The surface our binder covers belongs to an Escherichia protein containing a DnaB-like helicase N-terminal domain. It is mostly helical, with greasy patches set among polar side chains and exposed backbone.

The target sequence: MAEVSVLCAYEAEQAVLGGLMLENERWDEVVLILNPDDFYVAPHRAIFRAMSELAVNGQPLDLITLSEHLEHQGRLDVLGGFAYLAELSKNTPSAANIMAYAGIVVEKSVLRQLQATGNTLIADVAAPNATSRDVLDTAERRLFVLAQNRTLRERTEASLSSALDTVLQQLESVL

The starting design, a 69-residue minibinder: SLTSEERKEIIIEIMRGLRENYLEAMEELQEALDSTDDDDVRDAIEDTMFDLTFNYSRAMVILKRKANQ

This is the structural model for those sequences.
Amino acid sequence: MAEVSVLCAYEAEQAVLGGLMLENERWDEVVLILNPDDFYVAPHRAIFRAMSELAVNGQPLDLITLSEHLEHQGRLDVLGGFAYLAELSKNTPSAANIMAYAGIVVEKSVLRQLQATGNTLIADVAAPNATSRDVLDTAERRLFVLAQNRTLRERTEASLSSALDTVLQQLESVL
Amino acid sequence: SLTSEERKEIIIEIMRGLRENYLEAMEELQEALDSTDDDDVRDAIEDTMFDLTFNYSRAMVILKRKANQ
């Protein structure tokens, strides 16, 4: 509906997906900051998921490969068919700004989660037998989880890197 | 001490192990998926397979970048 377009970066989502179809190697940058759930548009989530499957198998993310993959899964028609994938590819002239668009997609995703948390807070306040202590504790917990989810994405990458560095340092100290 | 090439080879070996574990886990999940008709169970297995694939893709990117440093 109308309020969905306020917290949705539809064109940015298209630019990310189209950019990946145009320059497949940009997957290595985008996958570090975007989760499929950051896409608001359900077809876009499914397309991004399919791209991760192709990437794992060393396959290209071009229009033909992606459409054949989705057709094999029986999912192409519900995502808008070959025509929609062709539109994404055609309407994305360059992947040069793909990371900026990915950042916008993430930002809108966080704002949607904040809006949902706010709506839940309003509902919790209005609930029968609501107490300020319980509502406040729940709200704090939900906001902490949201902030933790963004930090967890960054922490998971840093944690793997840090664990690897520790192993390498340990091997050096034995020598 | 470890040379740049020695560190790269260690990271590549870690990547090979991760790939083997990923493929084995996916095969087990596929077998579980093929063994049930329950829609809720099938959905849960498919979600797990998707999450595993996405997390594997991201981990391999991180390891590849580290190997090339």
């Amino acid at each position: 509906m109308a309020e969905v377009s306020v917290l949705c970066a539809y064109e940015a989502e298209q630019a990310v997906l189209g950019g990946l179809m145009l320059e497949n190697e940009r997957w290595d940058e985008v996958v570090l900051i975007l989760n499929p759930d950051d896409f608001y548009v359900a077809p876009h989530r499914a397309i991004f998921r399919a791209m991760s499957e192709l990437a794992v198998n060393g396959q290209p993310l071009d229009l033909i490969t992606l459409s054949e993959h989705l057709e094999h899964q029986g999912r192409l028609d519900v995502l808008g068919g070959f025509a929609y994938l062709a539109e994404l590819s055609k309407n994305t002239p360059s992947a040069a700004n793909i990371m900026a668009y990915a950042g916008i997609v993430v930002e809108k995703s966080v704002l949607r989660q904040l809006q949902a948390t706010g709506n839940t807070l309003i509902a919790d306040v209005a609930a029968p037998n609501a107490t300020s202590r319980d509502v406040l504790d729940t709200a704090e917990r939900r906001l902490f989880v949201l902030a933790q989810n963004r930090t967890l994405r960054e922490r998971t990458e840093a944690s793997l890197s840090s664990a690897l560095d520790t192993v390498l340092q340990q091997l050096e100290s034995v020598l | 001490s470890l040379t740049s090439e020695e560190r790269k080879e260690i990271i590549i070996e870690i990547m090979r192990g991760l790939r083997e574990n990923y493929l084995e886990a996916m095969e087990e999940l596929q077998e579980a998926l093929d063994s049930t008709d329950d829609d809720d169970v099938r959905d849960a297995i498919e979600d797990t397979m998707f999450d595993l694939t996405f997390n594997y893709s991201r981990a391999m990117v991180i390891l590849k970048r580290k190997a090339n440093q």

Binder helix 2 runs from target V56, past the patch around V31 and P36, to L160 and L164. Helix 1 also reaches L164, along with L168 and L171. Nobody has made or assayed these binders, so every structure and outcome here is a prediction. Each trial mutates the best design so far, which we call the parent.

## Trial 1: Positions 23, 54 and 58

We begin with L23->N + F54->Q + R58->F, and by the model this variant is far less likely to bind. Binder R58 hydrogen-bonds to target N35 and the backbone of V31 and L34, which phenylalanine's ring cannot do. F54 lies against target W27, V31, N35, P36 and F48, whereas glutamine only grazes N35. Position 23 has no steady contact either way. The binder shifts, plausibly because neighbouring anchors go together.

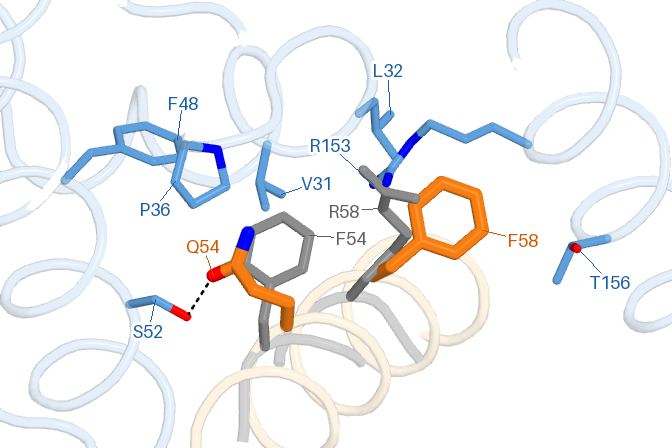
R58->F and F54->Q near target V31, L32, P36 and F48, with old side chains gray, new ones orange and target residues blue. Only one of the repeated predictions is pictured each time, with dashes for its possible hydrogen bonds; the discussion ignores those that don't recur across predictions.

## Trial 2: Positions 1, 57 and 66

With S1->H + S57->A + K66->R, the model finds binding more likely. Arginine keeps lysine's salt bridge to target D165 and contact with L164, and its broader head adds a hydrogen bond to the S161 backbone. That may outweigh alanine's loss of a hydrogen bond to target W27 and histidine's weaker touch on E172. All three mutations pass into the new parent.

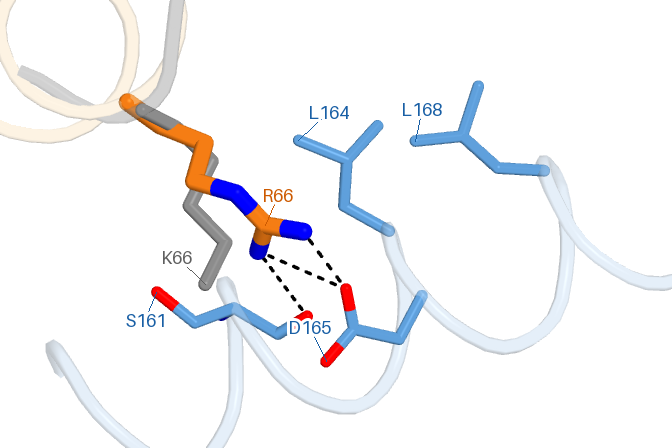
K66->R beside target S161, L164 and D165.

## Trial 3: Positions 7, 22 and 54

R7->W + Y22->H + F54->L makes binding less likely, by the model. Tryptophan still covers target L168 but gives up arginine's salt bridge to E172. Leucine only brushes the target's V31 patch, and histidine loses tyrosine's faint contact with target V56. Binder L2 and I10 also lose contacts, so the cost may be spread widely.

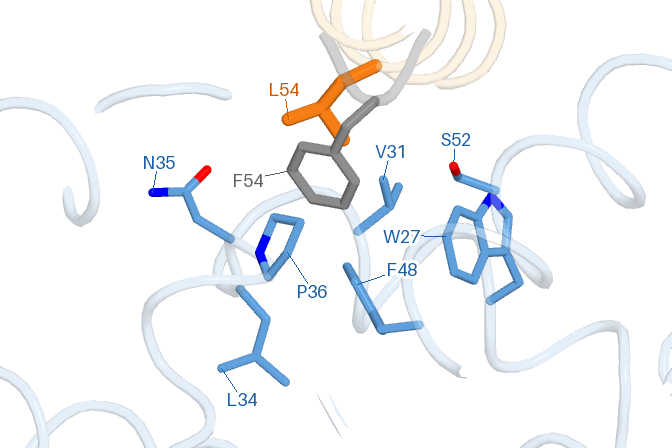
F54->L near target V31, N35, P36 and F48.

## Trial 4: Positions 2, 54 and 58

For L2->M + F54->L + R58->W, predicted binding is far less likely. The model cannot place this binder reliably, so we can only reason from the parent. There, L2 holds target E172, F54 covers P36 and F48, and R58 donates hydrogen bonds around L34. A bulky tryptophan may be unable to reproduce those bonds.

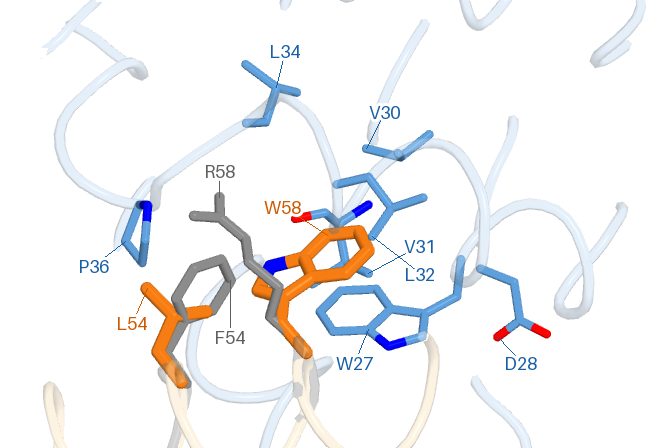
R58->W and F54->L, laid onto the parent's pose, near target V31, L34 and P36.

## Trial 5: Positions 17, 57 and 66

G17->A + A57->S + R66->K is less likely to bind, by the model. Serine regains its hydrogen bond to target W27, while lysine keeps the D165 salt bridge but loses the bond to the S161 backbone. Position 17 stays off the interface. This supports the A57 and R66 pair, though G17->A could contribute by disturbing the binder's own fold.

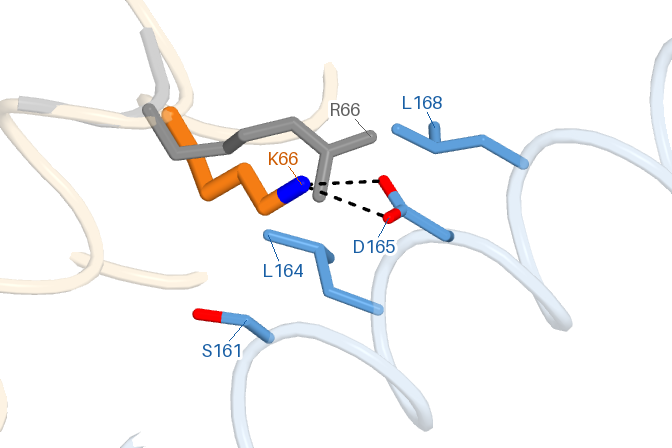
R66->K beside target S161, L164 and D165.

## Trial 6: Positions 2, 58 and 61

The model rates L2->F + R58->A + V61->F far less likely to bind, and settles on no trustworthy complex. Alanine cannot make R58's hydrogen bonds. Phenylalanine may crowd the spot where binder V61 meets target D28, V31 and L32, and the second ring alters the contact with E172. We cannot separate these effects.

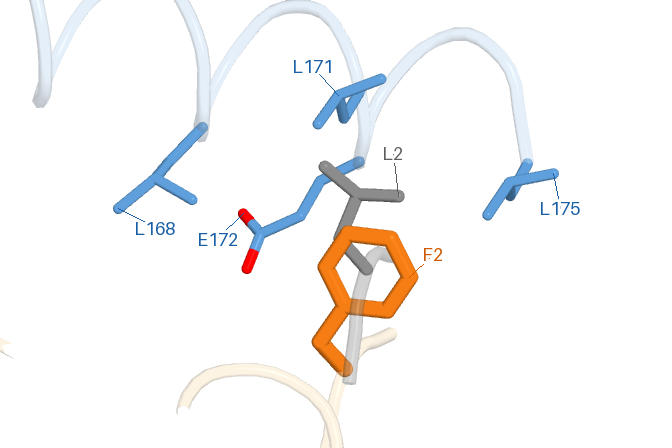
L2->F near target L168, L171, E172 and L175.

## Trial 7: Positions 53, 54 and 63

Next is T53->Q + F54->L + L63->V, which the model considers far less likely to bind. Glutamine actually gains hydrogen bonds to target S52 and the E53 backbone. But leucine again makes only glancing contact near target P36, valine moves from L160 to L164, and binder V61 and I62 lose target V31 and L32, respectively. New hydrogen bonds apparently do not repay the looser packing.

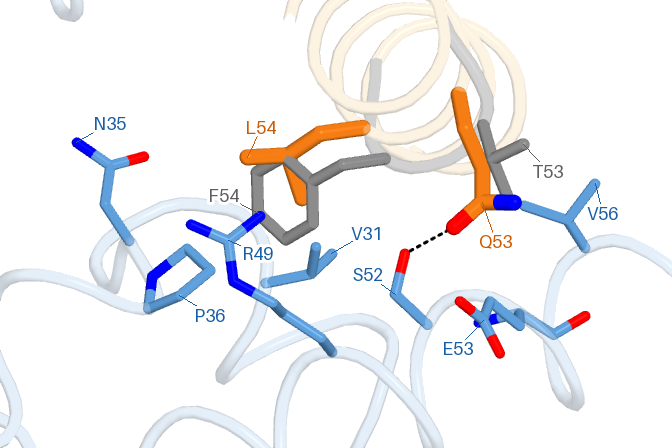
F54->L and T53->Q near target V31, P36, S52 and E53.

## Trial 8: Positions 2, 56 and 58

L2->V + Y56->I + R58->N comes out less likely to bind in the model. Isoleucine keeps contact with target V56, and valine still meets E172, though the backbone hydrogen bond there goes. Asparagine is polar but seems too short to reach arginine's partners, and merely skims target V31, L32 and E157.

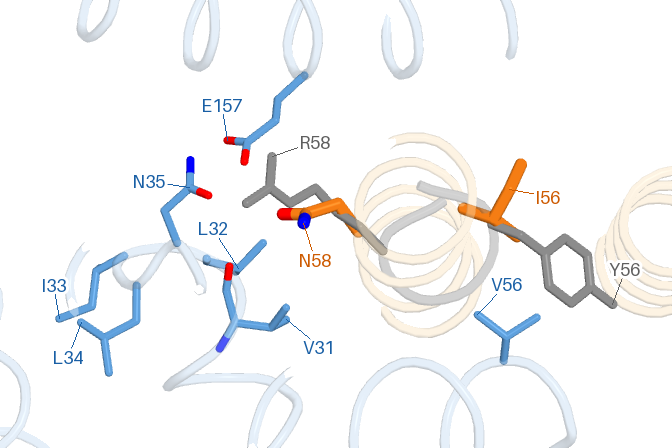
R58->N and Y56->I near target V31, L34, N35 and V56.

## Trial 9: Positions 53, 54 and 56

T53->S + F54->Q + Y56->T is more likely to bind, by the model, and becomes the parent. Glutamine trades the ring's broad greasy contact for hydrogen bonds to target S52 and the L34 backbone, while still resting on P36. Serine makes lighter contact, threonine stays against target V56, and binder R19 now bonds to that valine's backbone.

The same glutamine makes neither hydrogen bond in trial 1. Perhaps it needs R58 to hold the helix in place, or smaller neighbours to let it settle.

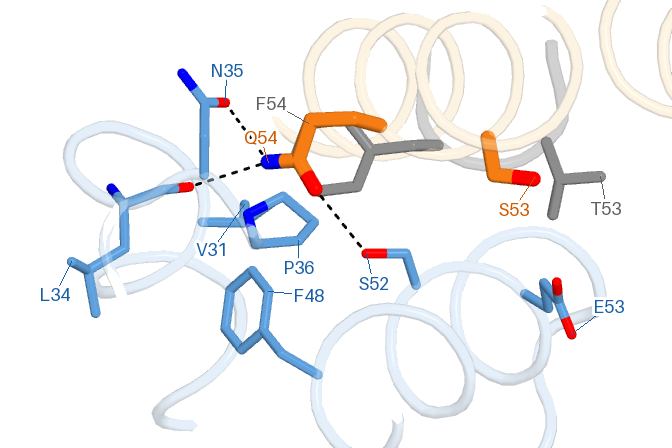
F54->Q and T53->S near target L34, P36, S52 and E53.

## Trial 10: Positions 7, 58 and 61

Under R7->D + R58->I + V61->A, modelled binding becomes less likely. Aspartate loses target L168 and brings negative charge toward an acidic stretch, while alanine no longer reaches V31. Isoleucine removes the positive charge close to target R153, but also the hydrogen bond to the V31 backbone. Any relief from repulsion seems too small to cover the losses.

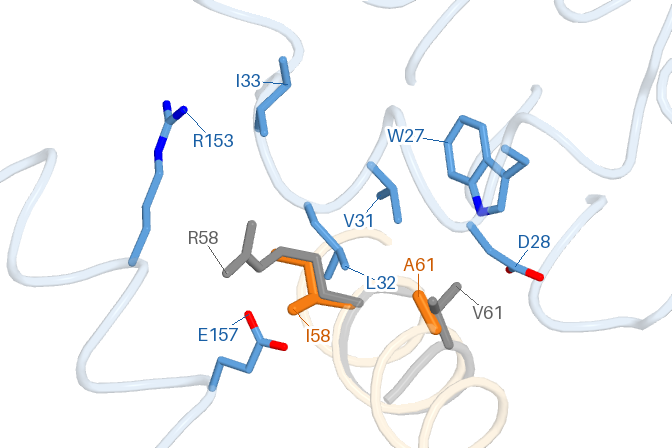
R58->I and V61->A near target D28, V31, L32 and R153.

## Trial 11: Positions 54, 56 and 66

Q54->I + T56->Y + R66->Q leaves the design far less likely to bind, by the model, with no dependable placement. Isoleucine cannot form the parent's hydrogen bonds to target L34 and S52, and neutral glutamine cannot form a salt bridge with D165. Earlier parents tolerate tyrosine at 56, so those polar losses are the likelier causes.

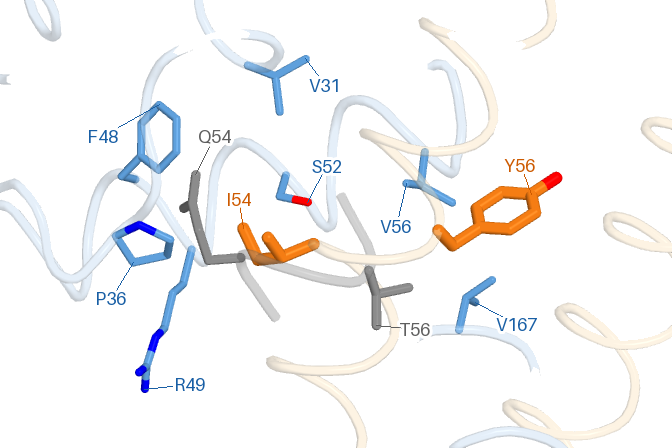
Q54->I and T56->Y near target P36, F48, S52 and V56.

## Trial 12: Positions 57, 60 and 63

By the model, A57->L + M60->L + L63->P is far less likely to bind, and its position on the target is uncertain. Binder A57 fits against target W27 and S52, where leucine may be too large. M60 has only a faint contact with target V56 to lose. Proline replaces the leucine that meets target L160 and, lacking a backbone NH, may kink helix 2.

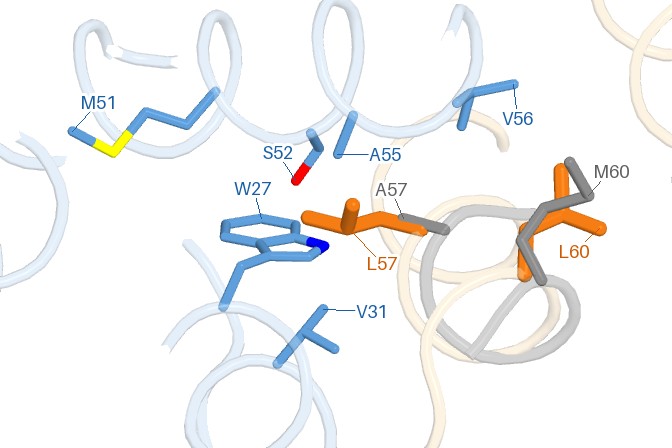
A57->L and M60->L, laid onto the parent's pose, near target W27, S52 and V56.

## Trial 13: Positions 23, 60 and 62

L23->N + M60->L + I62->V yields a design more likely to bind, by the model, and it takes over as parent. Asparagine turns a passing touch on target N57 into an amide-to-amide hydrogen bond. Leucine sits more firmly than methionine against target V56, and valine keeps isoleucine's contacts with E157 and L160. Notice that L23->N and M60->L also occur in trials 1 and 12, so their companions probably explain those losses.

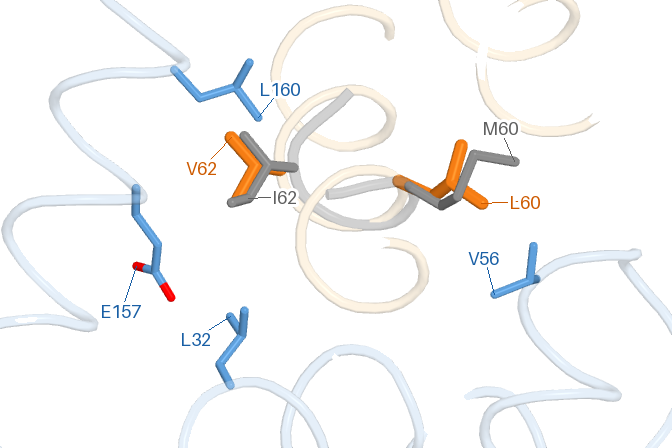
I62->V and M60->L near target V56, E157 and L160.

## Trial 14: Positions 54, 58 and 65

The model judges Q54->L + R58->S + R65->D less likely to bind. This time leucine nestles into the target's V31, P36 and F48 patch, and serine hydrogen-bonds to E157. Yet the bonds from Q54 and R58 to the target's backbone, N35 and S52 disappear. Aspartate loses arginine's light contact with the acidic D28 and E29, and binder E46 loses its salt bridge to target R75. Greasy contact seems a poor exchange for that polar network.

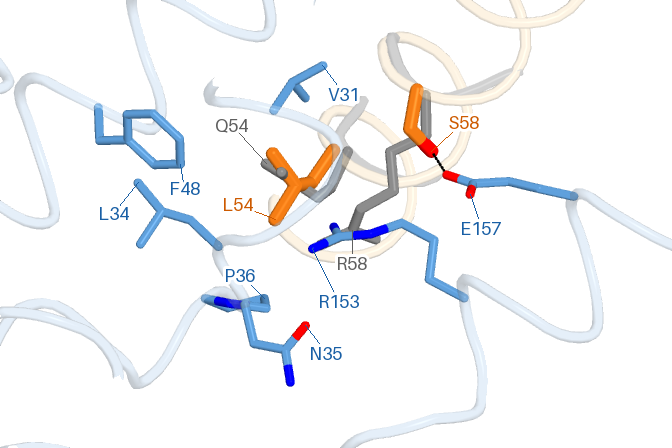
Q54->L and R58->S near target V31, L34, P36 and E157.

## Trial 15: Positions 19, 23 and 53

R19->E + N23->S + S53->A is, by the model, less likely to bind. Glutamate cannot donate arginine's hydrogen bond to the target V56 backbone, and the shorter serine loses the bond to target N57. Alanine grazes the same target residues as serine does at 53, which points toward the helix 1 mutations.

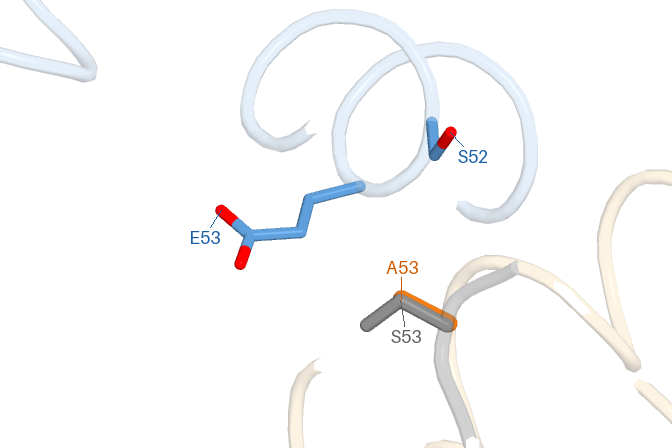
S53->A beside target S52 and E53.

## What this target wants

The best design comes from trial 13 and also carries the mutations of trials 2 and 9. By the model, it is far more likely to bind than the start, and its interface is predicted with confidence.

Its sequence: HLTSEERKEIIIEIMRGLRENYNEAMEELQEALDSTDDDDVRDAIEDTMFDLSQNTARALVVLKRRANQ

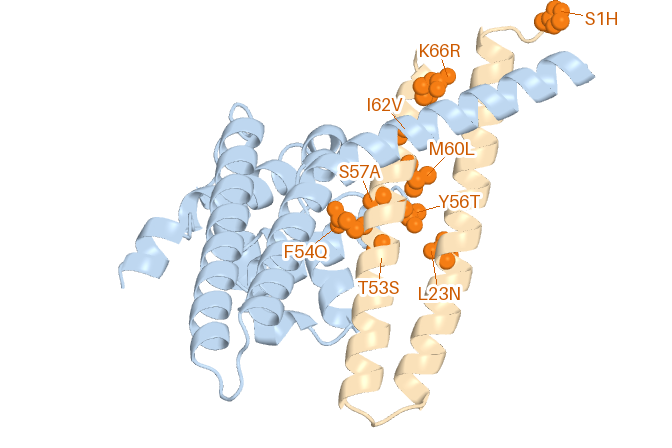
The final complex, with the target pale blue, the binder pale orange and side chains that differ from the start as orange spheres.

The predictions favor long hydrogen-bond donors that reach the target's exposed backbone: binder R58 at V31 and L34, Q54 at L34, R66 at S161, and R19 at V56. Every variant lacking R58 falls behind, despite the like charge of target R153 nearby. Binder N23 pairs with target N57, and salt bridges join binder E46, K64 and R66 to target R75, D28 and D165.

Between these anchors, the model favors compact side chains: binder A57 against W27, T56 and L60 against V56, V61 against V31 and L32, and V62 and L63 against L160. Binder I10 and I11 cover the target's leucines from 164 to 171.

The predictions argue against replacing R58, leucine or isoleucine at 54, bulk at 57 or 61, proline within helix 2, and acids at 7, 19 or 65. Since the mutations always come in groups, each of these preferences remains an inference.